Mutating an antibody Fv against a bacterial FeS cluster biogenesis protein

The target was a bacterial FeS cluster biogenesis domain-containing protein, and the binder was an antibody Fv of 227 residues.

Target sequence: MIQITPSAVTEIKKLLAEQNQPNMGLRVAVFSGGCSGMSYRLVFDEKQEHDQIQDFDGLKVFIDEQSNTLLEGTSIDFVDSAEERGFKFSNPNIPKEPDCGGCRGCH

Starting Fv: VH: EVQLVQSGAEVKKPGESLRISCKGSGYTFTSHYISWVRQMPGKGLEWMGRINPGNSRTNYSPSFQGHVTLSADKSISTAYLQWSSLKASDTAIYYCARQLTRANPVLYSWGQGTLVTVSS VL: DIQMTQSPSSLSASVGDRVTITCRASQSSLFLVNWYQQKPGKAPKLLIYADDNLKSGVPSRFSGRLSGTDFTLTISSLQPEDFATYYCQQSNLRPFTFGQGTKVEIK

In silico complex, binder last:
Amino acid sequence: MIQITPSAVTEIKKLLAEQNQPNMGLRVAVFSGGCSGMSYRLVFDEKQEHDQIQDFDGLKVFIDEQSNTLLEGTSIDFVDSAEERGFKFSNPNIPKEPDCGGCRGCH
Amino acid sequence: EVQLVQSGAEVKKPGESLRISCKGSGYTFTSHYISWVRQMPGKGLEWMGRINPGNSRTNYSPSFQGHVTLSADKSISTAYLQWSSLKASDTAIYYCARQLTRANPVLYSWGQGTLVTVSS
Amino acid sequence: DIQMTQSPSSLSASVGDRVTITCRASQSSLFLVNWYQQKPGKAPKLLIYADDNLKSGVPSRFSGRLSGTDFTLTISSLQPEDFATYYCQQSNLRPFTFGQGTKVEIK
């Protein structure tokens, strides 16, 4: 189960409405890589076979089986500040990326 | 090591059919989309569409919908791009590329390209 | 469809120069811009995926950045082997469109 803050839901719905493509929802995914460890991404997509589906005030969110375990406890927020603007992911169950010694693509 | 090996160059006439291939190795073929990208002579890259070889689901760019067909034979780890009736404007290099994940449709690994020449 | 407009369409620079290529999306979208390098007669190669992640084996002089709808590829110190055409691609919403390309020539 993931959590999405109201500010994030509002922003995602706004972006999705601008796309004007029916049957689209938000795909939330995670992949391992880079110096920061886990990489989280948001993509507009259709429902796929075997997706887990969550609903946030009418926003459909799709998570594939392989990502579902890794996303457990993840929270998605939207930040709009002087330093940065964008979606933020946090997961208290995953350690902060303390080192990337085995990551050859990190720079 | 991930490899995508494409079939050789083709010289065809307008109205002929053609199927070109892309064989994947070094990874689980059915777990990744294969995208096809066109590059016309002297032009940039155009995403044509993709196929999920595990269930044969396809997505086409509107520019190519109805003009080409994507398919795959998972028993031999091979994806196909097919025309039922070639046009001279189909002259191009065609690349296959493997997506990293469903949610990150980056074209991580590329085939070497197949030159298709269509002339009367 | 989201159009990706690259600038400049071509540039000439000297070895050691800092080079910046800009890619602008035609509308707001979630992040996920990839950068590819293509040398004459060769297949494209992935450099940067998901805005700022270097592919393994790509030199650290390459970097990516997002600011609003502007995505930039920077080569901090141009090398002779960086002569190529560079493409951005959005991978947020199908069709996954490419920019027109930027040809980088070494003086």

The site lay mainly on the target's strands, with an adjoining helix and loops. It offered nonpolar side chains, including Leu15, Phe31, Leu42, Val43, Phe44 and Phe87, alongside charged ones such as Arg27, Arg41, Asp45, Glu46 and Asp64. Binder residues are marked VH or VL here, and numbering is sequential along each chain, with no antibody scheme applied.

In the starting complex, VL Leu30 rested against target Leu15, Leu42, Phe44 and Phe87, and VL Tyr49 against target Phe31. VL Arg94 formed salt bridges with target Asp45 and Glu46, and VH Arg57 also paired with that glutamate. All structures and binding outcomes described here were estimated by computation, and none was measured. Each variant was made from, and compared with, the best design up to that point, called the parent sequence.

1. The VL Phe96 to Trp variant was evaluated, and the prediction was strongly beneficial. Neither ring at this CDR-L3 position kept a lasting contact with the target, but VH Leu100 gained packing against target Phe31. The larger indole may have acted indirectly, by adjusting how the neighboring loops sat, although the contacts did not establish this. The mutation was carried forward.

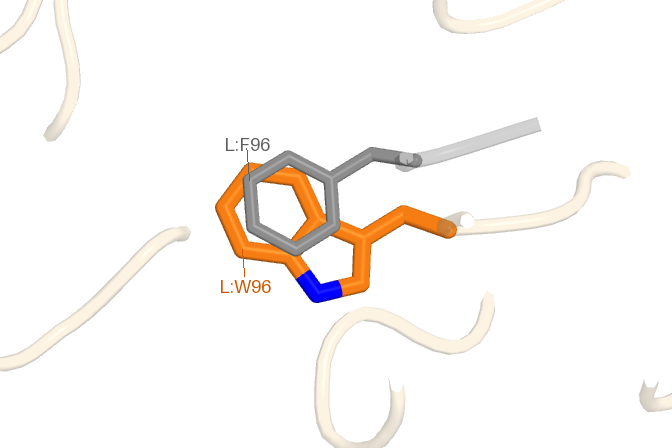
VL Phe96 to Trp, with the old side chain in gray and the new in orange; target residues, blue in the close-ups, were too distant to be drawn here. Throughout, dashed lines are the polar contacts of just the one model drawn; the text follows the consensus of the predictions, so the two can differ.

2. VL Leu93 to Tyr, when placed in the parent sequence, seemed highly unfavorable to predicted binding. Both side chains at this CDR-L3 position lay against target Gln19 and Phe44, while elsewhere VH Leu100 lost its contact with target Phe31. Since the local partners were unchanged, they explained little, but a rigid aromatic ring may have fitted less comfortably than an aliphatic chain. Leucine was retained.

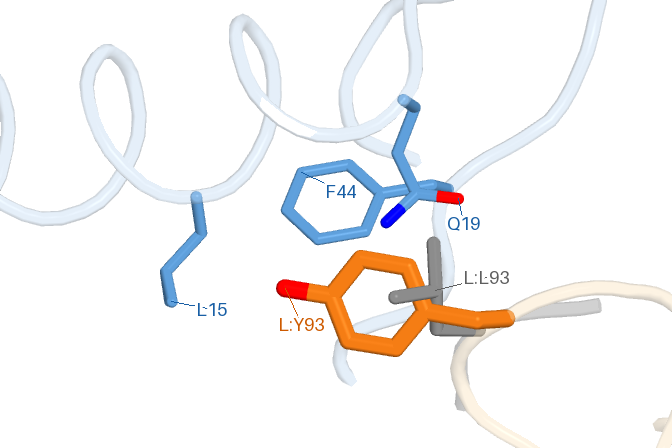
VL Leu93 to Tyr, with target Leu15, Gln19 and Phe44.

3. With VH Pro105 to Ile and VL Asp52 to Arg engineered in together, the Fv was predicted to be a far looser partner. In the parent sequence, the CDR-H3 proline sat against target Val43, and the CDR-L2 aspartate only grazed target Gly105. The variant could not be placed reliably on the target, so its contacts were unknown. Removing proline may have loosened the loop, and arginine may have brought positive charge too near target Arg41, but the two effects could not be separated. Neither mutation was kept.

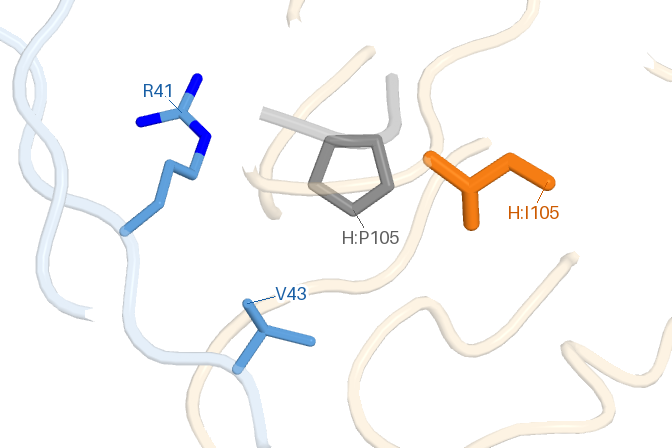
VH Pro105 to Ile, with target Arg41 and Val43.

4. For VL Ser91 to Trp, the computed verdict was strongly detrimental. The small CDR-L3 serine had made only glancing contact with target Val43, and with tryptophan no dependable model of the complex emerged. A marginal contact need not imply an empty pocket, and there was probably too little room for an indole. The parent sequence stood.

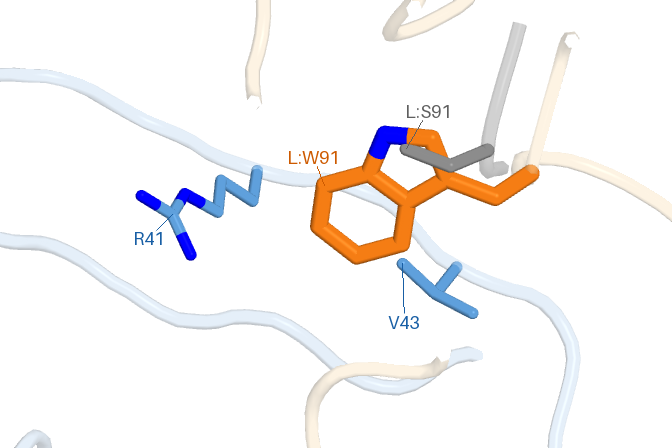
VL Ser91 to Trp, with target Arg41 and Val43.

5. VL Gln27 to His and VL Leu93 to Trp, introduced together, appeared very unfavorable to modelled binding. The CDR-L1 glutamine had hydrogen bonded to target Glu18, and the leucine had packed against target Gln19 and Phe44. The variant's position on the target was too uncertain to interpret. Its result resembled that of tyrosine at VL 93, suggesting a poor fit for large rings, although the loss of the glutamine could also have been responsible. Both mutations were dropped.

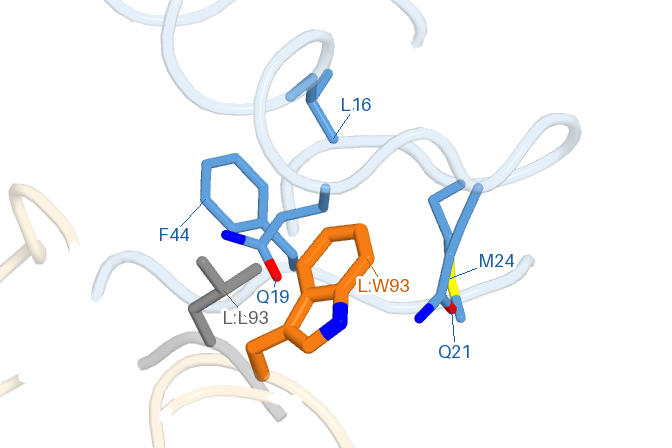
VL Leu93 to Trp, with target Leu16, Gln19, Gln21, Met24 and Phe44.

6. Building in VL Asn92 to Pro was predicted to give the target a much looser partner. This CDR-L3 asparagine had hydrogen bonded to the backbone of target Leu42, and its own backbone had bonded to that of target Phe44. No trustworthy arrangement was obtained with proline. Because its ring restricts backbone angles and removes the amide hydrogen, proline plausibly disrupted the geometry needed to pair with the target strand. It was not adopted.

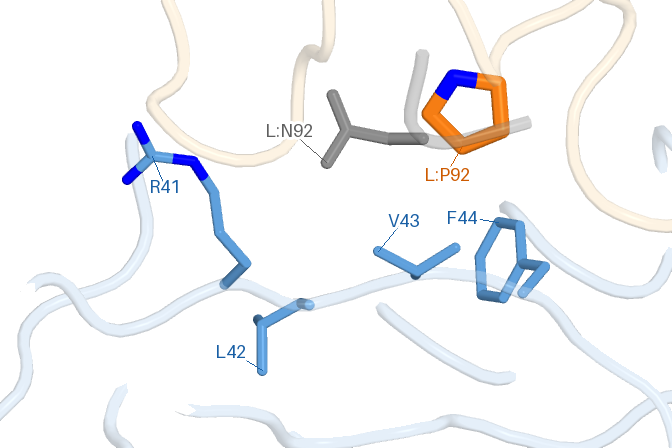
VL Asn92 to Pro, with target Arg41, Leu42, Val43 and Phe44.

7. The VH Ala103 to Gly variant was computed to be highly detrimental. In the parent sequence, this CDR-H3 alanine rested on target Asp64, whereas the glycine variant had no well-defined placement. Deleting even a methyl group removes packing surface and frees the backbone, and either effect could have unsettled the loop. The mutation was discarded.

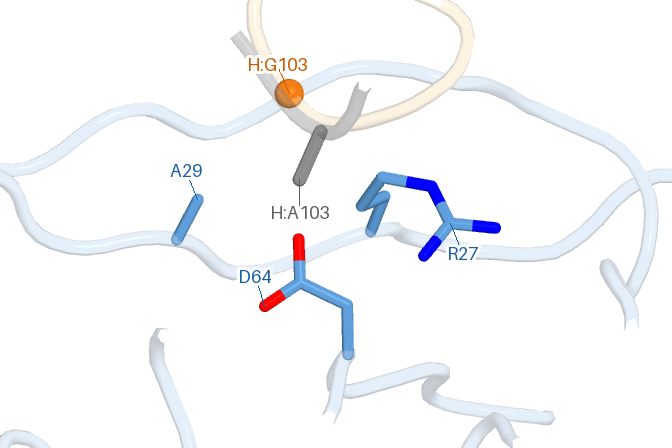
VH Ala103 to Gly, with target Arg27, Ala29 and Asp64.

8. VH Ala103 to Ser and VH Asn104 to Gln, placed together in the parent sequence, seemed favorable to predicted binding. Serine kept the packing against target Asp64, added a hydrogen bond to it, and also touched target Arg27. Glutamine, a methylene longer than asparagine, kept the contact with target Phe31 and formed a hydrogen bond to the backbone of target Val30. These new polar contacts from CDR-H3 probably outweighed the loss of packing between VH Leu100 and target Phe31, though neither mutation could be credited alone. Both were carried forward.

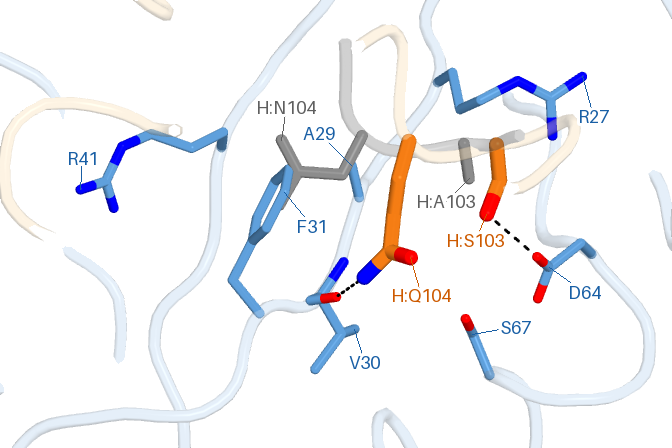
VH Ala103 to Ser and VH Asn104 to Gln, with target residues including Arg27, Val30, Phe31 and Asp64.

9. With VH Gln104 to Phe, the Fv was expected to hold the target more loosely. The ring packed against target Ala29, Phe31 and Arg41, but could not reproduce the hydrogen bond to target Val30. VL Asn53 gained contact with target Phe31, while VH Val106 and VL Leu32 lost theirs, and VH Ser103 no longer packed against target Asp64. The ring seemed to have made its contacts at its neighbors' expense. Glutamine stayed.

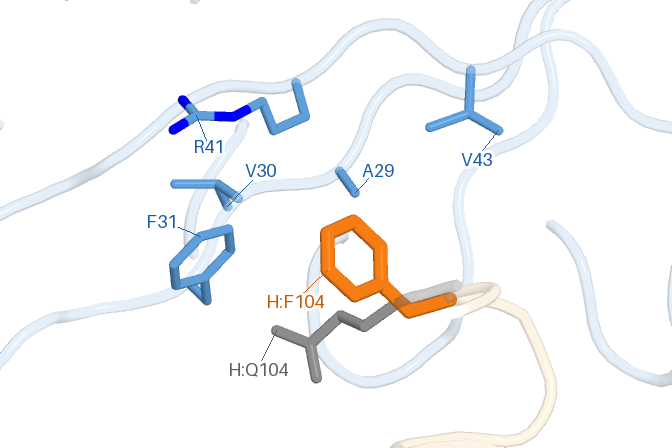
VH Gln104 to Phe, with target Ala29, Val30, Phe31, Arg41 and Val43.

10. The computed verdict on VH Gln99 to Glu was that it was inconsequential. Neither residue at this CDR-H3 position engaged the target consistently. A side chain of nearly the same shape was apparently tolerated there despite its added negative charge. The parent sequence was left unchanged.

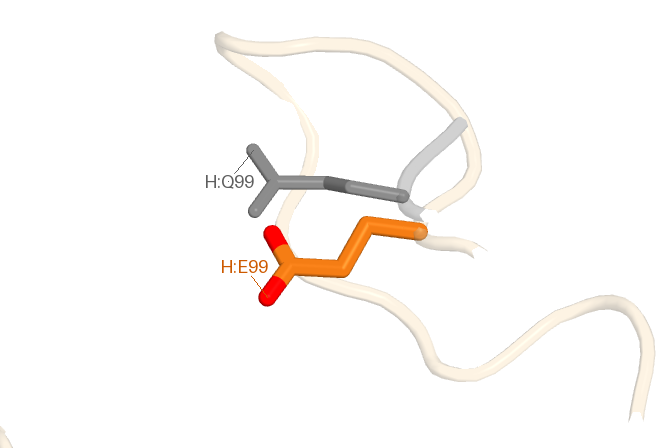
VH Gln99 to Glu, with no target residue near enough to be drawn.

11. VH Gln104 to Met appeared to make little difference to predicted binding. Methionine gave up the hydrogen bond to target Val30 but lay against target Phe31 and Arg41. VL Asn53 gained contact with target Phe31, and VL Asn92 gained packing against target Val43 and a hydrogen bond to the backbone of target Phe44. In exchange, VH Asn59 lost its hydrogen bond to target Glu46, and VH Ser103 its packing against target Arg27 and Asp64. Gains and losses presumably balanced, suggesting that the bond to Val30 was replaceable. Methionine was not carried forward.

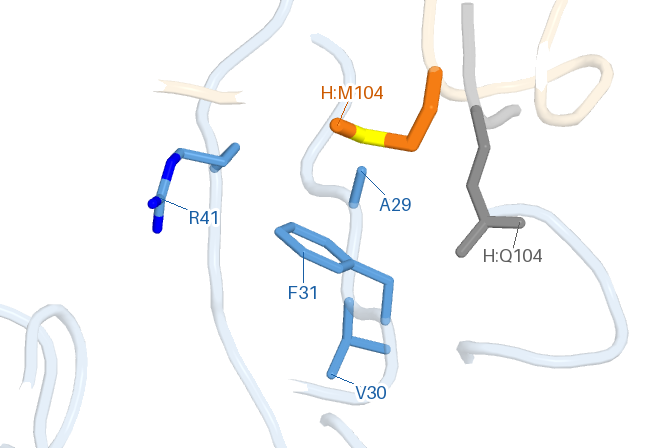
VH Gln104 to Met, with target Ala29, Val30, Phe31 and Arg41.

12. Engineering in VL Ala50 to Tyr made the Fv a far looser partner in the prediction. The CDR-L2 alanine had touched target Phe31 and hydrogen bonded through its backbone to target Arg41. Tyrosine kept both interactions and added packing against that arginine, but the Fv shifted on the target. VH Gln104 lost its contacts with target Val30 and Phe31, and VH Val106 also left Phe31. New contacts from VH Asn55 to target Glu49 and from VL Asn53 to target Phe31 apparently did not compensate. Alanine was retained.

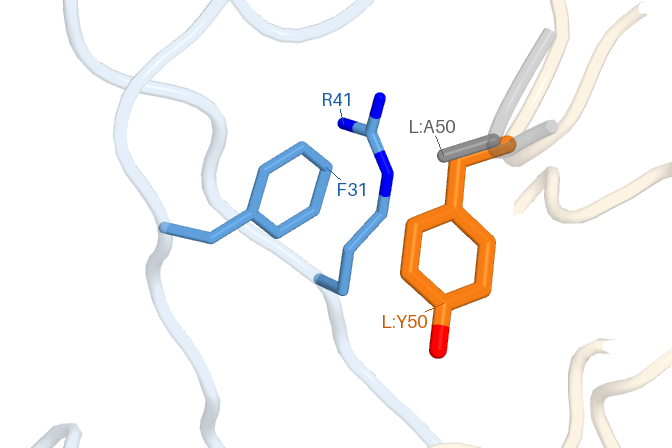
VL Ala50 to Tyr, with target Phe31 and Arg41.

13. The VL Ala50 to Trp variant was predicted to be strongly detrimental. Tryptophan made the same local contacts as tyrosine, and the Fv again moved. VH Ser103 lost both its packing and its hydrogen bond with target Asp64, and VH Gln104 lost its bond to target Val30. Together, the two variants suggested that bulk at VL 50 levered CDR-H3 out of position. The mutation was not kept.

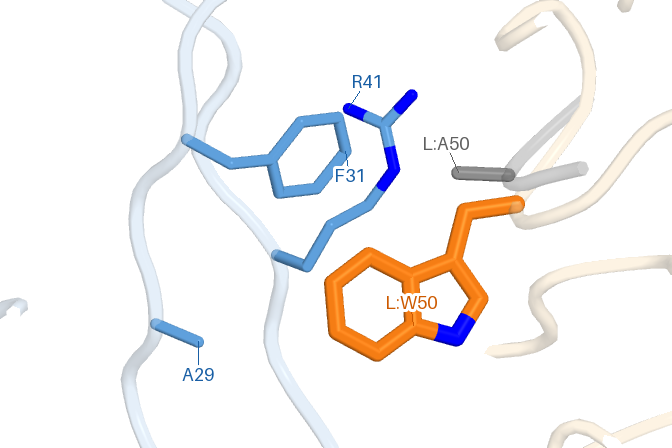
VL Ala50 to Trp, with target Ala29, Phe31 and Arg41.

14. VL Asn92 to Ala, when placed in the parent sequence, seemed favorable to computed binding. The hydrogen bond to target Leu42 disappeared, while the backbone pairing with target Phe44 remained. Taken with the proline result, this suggested that the main chain mattered more here than the side-chain amide. No new contact explained the gain, although alanine may cost less to desolvate. The mutation was carried forward.

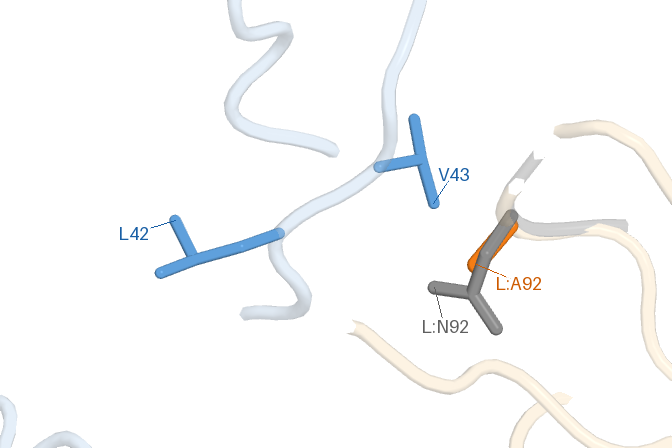
VL Asn92 to Ala, with target Leu42 and Val43.

15. With VL Leu93 to Met, the target was predicted to find the Fv an essentially unchanged partner. Methionine lay against target Gln19 and Phe44, as leucine had. A flexible nonpolar chain of similar volume apparently fitted where tyrosine had not. Leucine stayed.

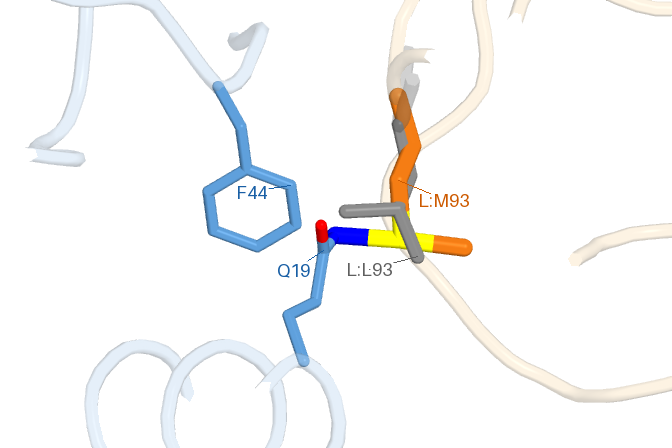
VL Leu93 to Met, with target Gln19 and Phe44.

The best design overall combined VL Phe96 to Trp, VH Ala103 to Ser, VH Asn104 to Gln and VL Asn92 to Ala. It was predicted to bind far better than the starting Fv, and its interface was modelled with confidence.

Final Fv: VH: EVQLVQSGAEVKKPGESLRISCKGSGYTFTSHYISWVRQMPGKGLEWMGRINPGNSRTNYSPSFQGHVTLSADKSISTAYLQWSSLKASDTAIYYCARQLTRSQPVLYSWGQGTLVTVSS VL: DIQMTQSPSSLSASVGDRVTITCRASQSSLFLVNWYQQKPGKAPKLLIYADDNLKSGVPSRFSGRLSGTDFTLTISSLQPEDFATYYCQQSALRPWTFGQGTKVEIK

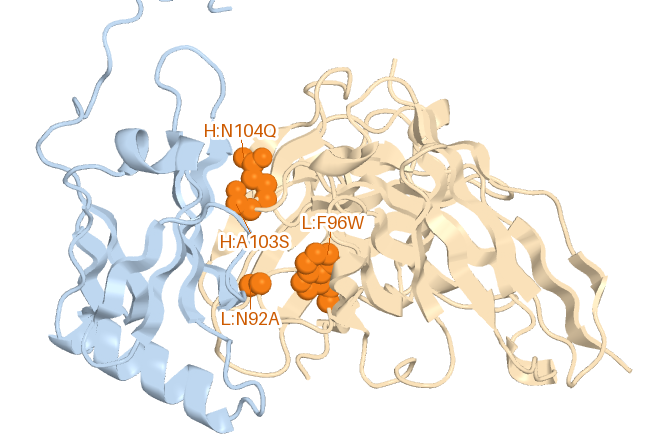
The whole final complex, with the target in pale blue, the binder in pale orange, and side chains that differ from the start as orange spheres.

The predictions favored a binder that covered two nonpolar regions of this target. Around target Phe44, the packing came from the aliphatic VL Leu30 and Leu93, with methionine an acceptable alternative at VL 93. Target Phe31 was surrounded by VH Gln104 and Val106 and by VL Leu32, Tyr49 and Ala50, while VH Pro105 covered target Val43. Complementary charges bordered this packing: VL Asp51 and Asp52 met target Arg41, VH Arg50 met target Asp45, and VL Arg94 met target Asp45 and Glu46. Most of these charges were never varied, so their importance was inferred from the model.

At the mutated positions, the predictions favored a small hydrogen-bond donor at VH 103 facing target Asp64, together with a long, flexible side chain at VH 104. They also favored alanine at VL 92, with its backbone paired to target Phe44, and tryptophan at VL 96, away from direct contact. They disfavored large aromatic rings at VL 50, 91 and 93 and at VH 104, as well as proline at VL 92 and glycine at VH 103. Extra packing from a larger side chain brought no predicted benefit when neighboring residues lost their hold on the target.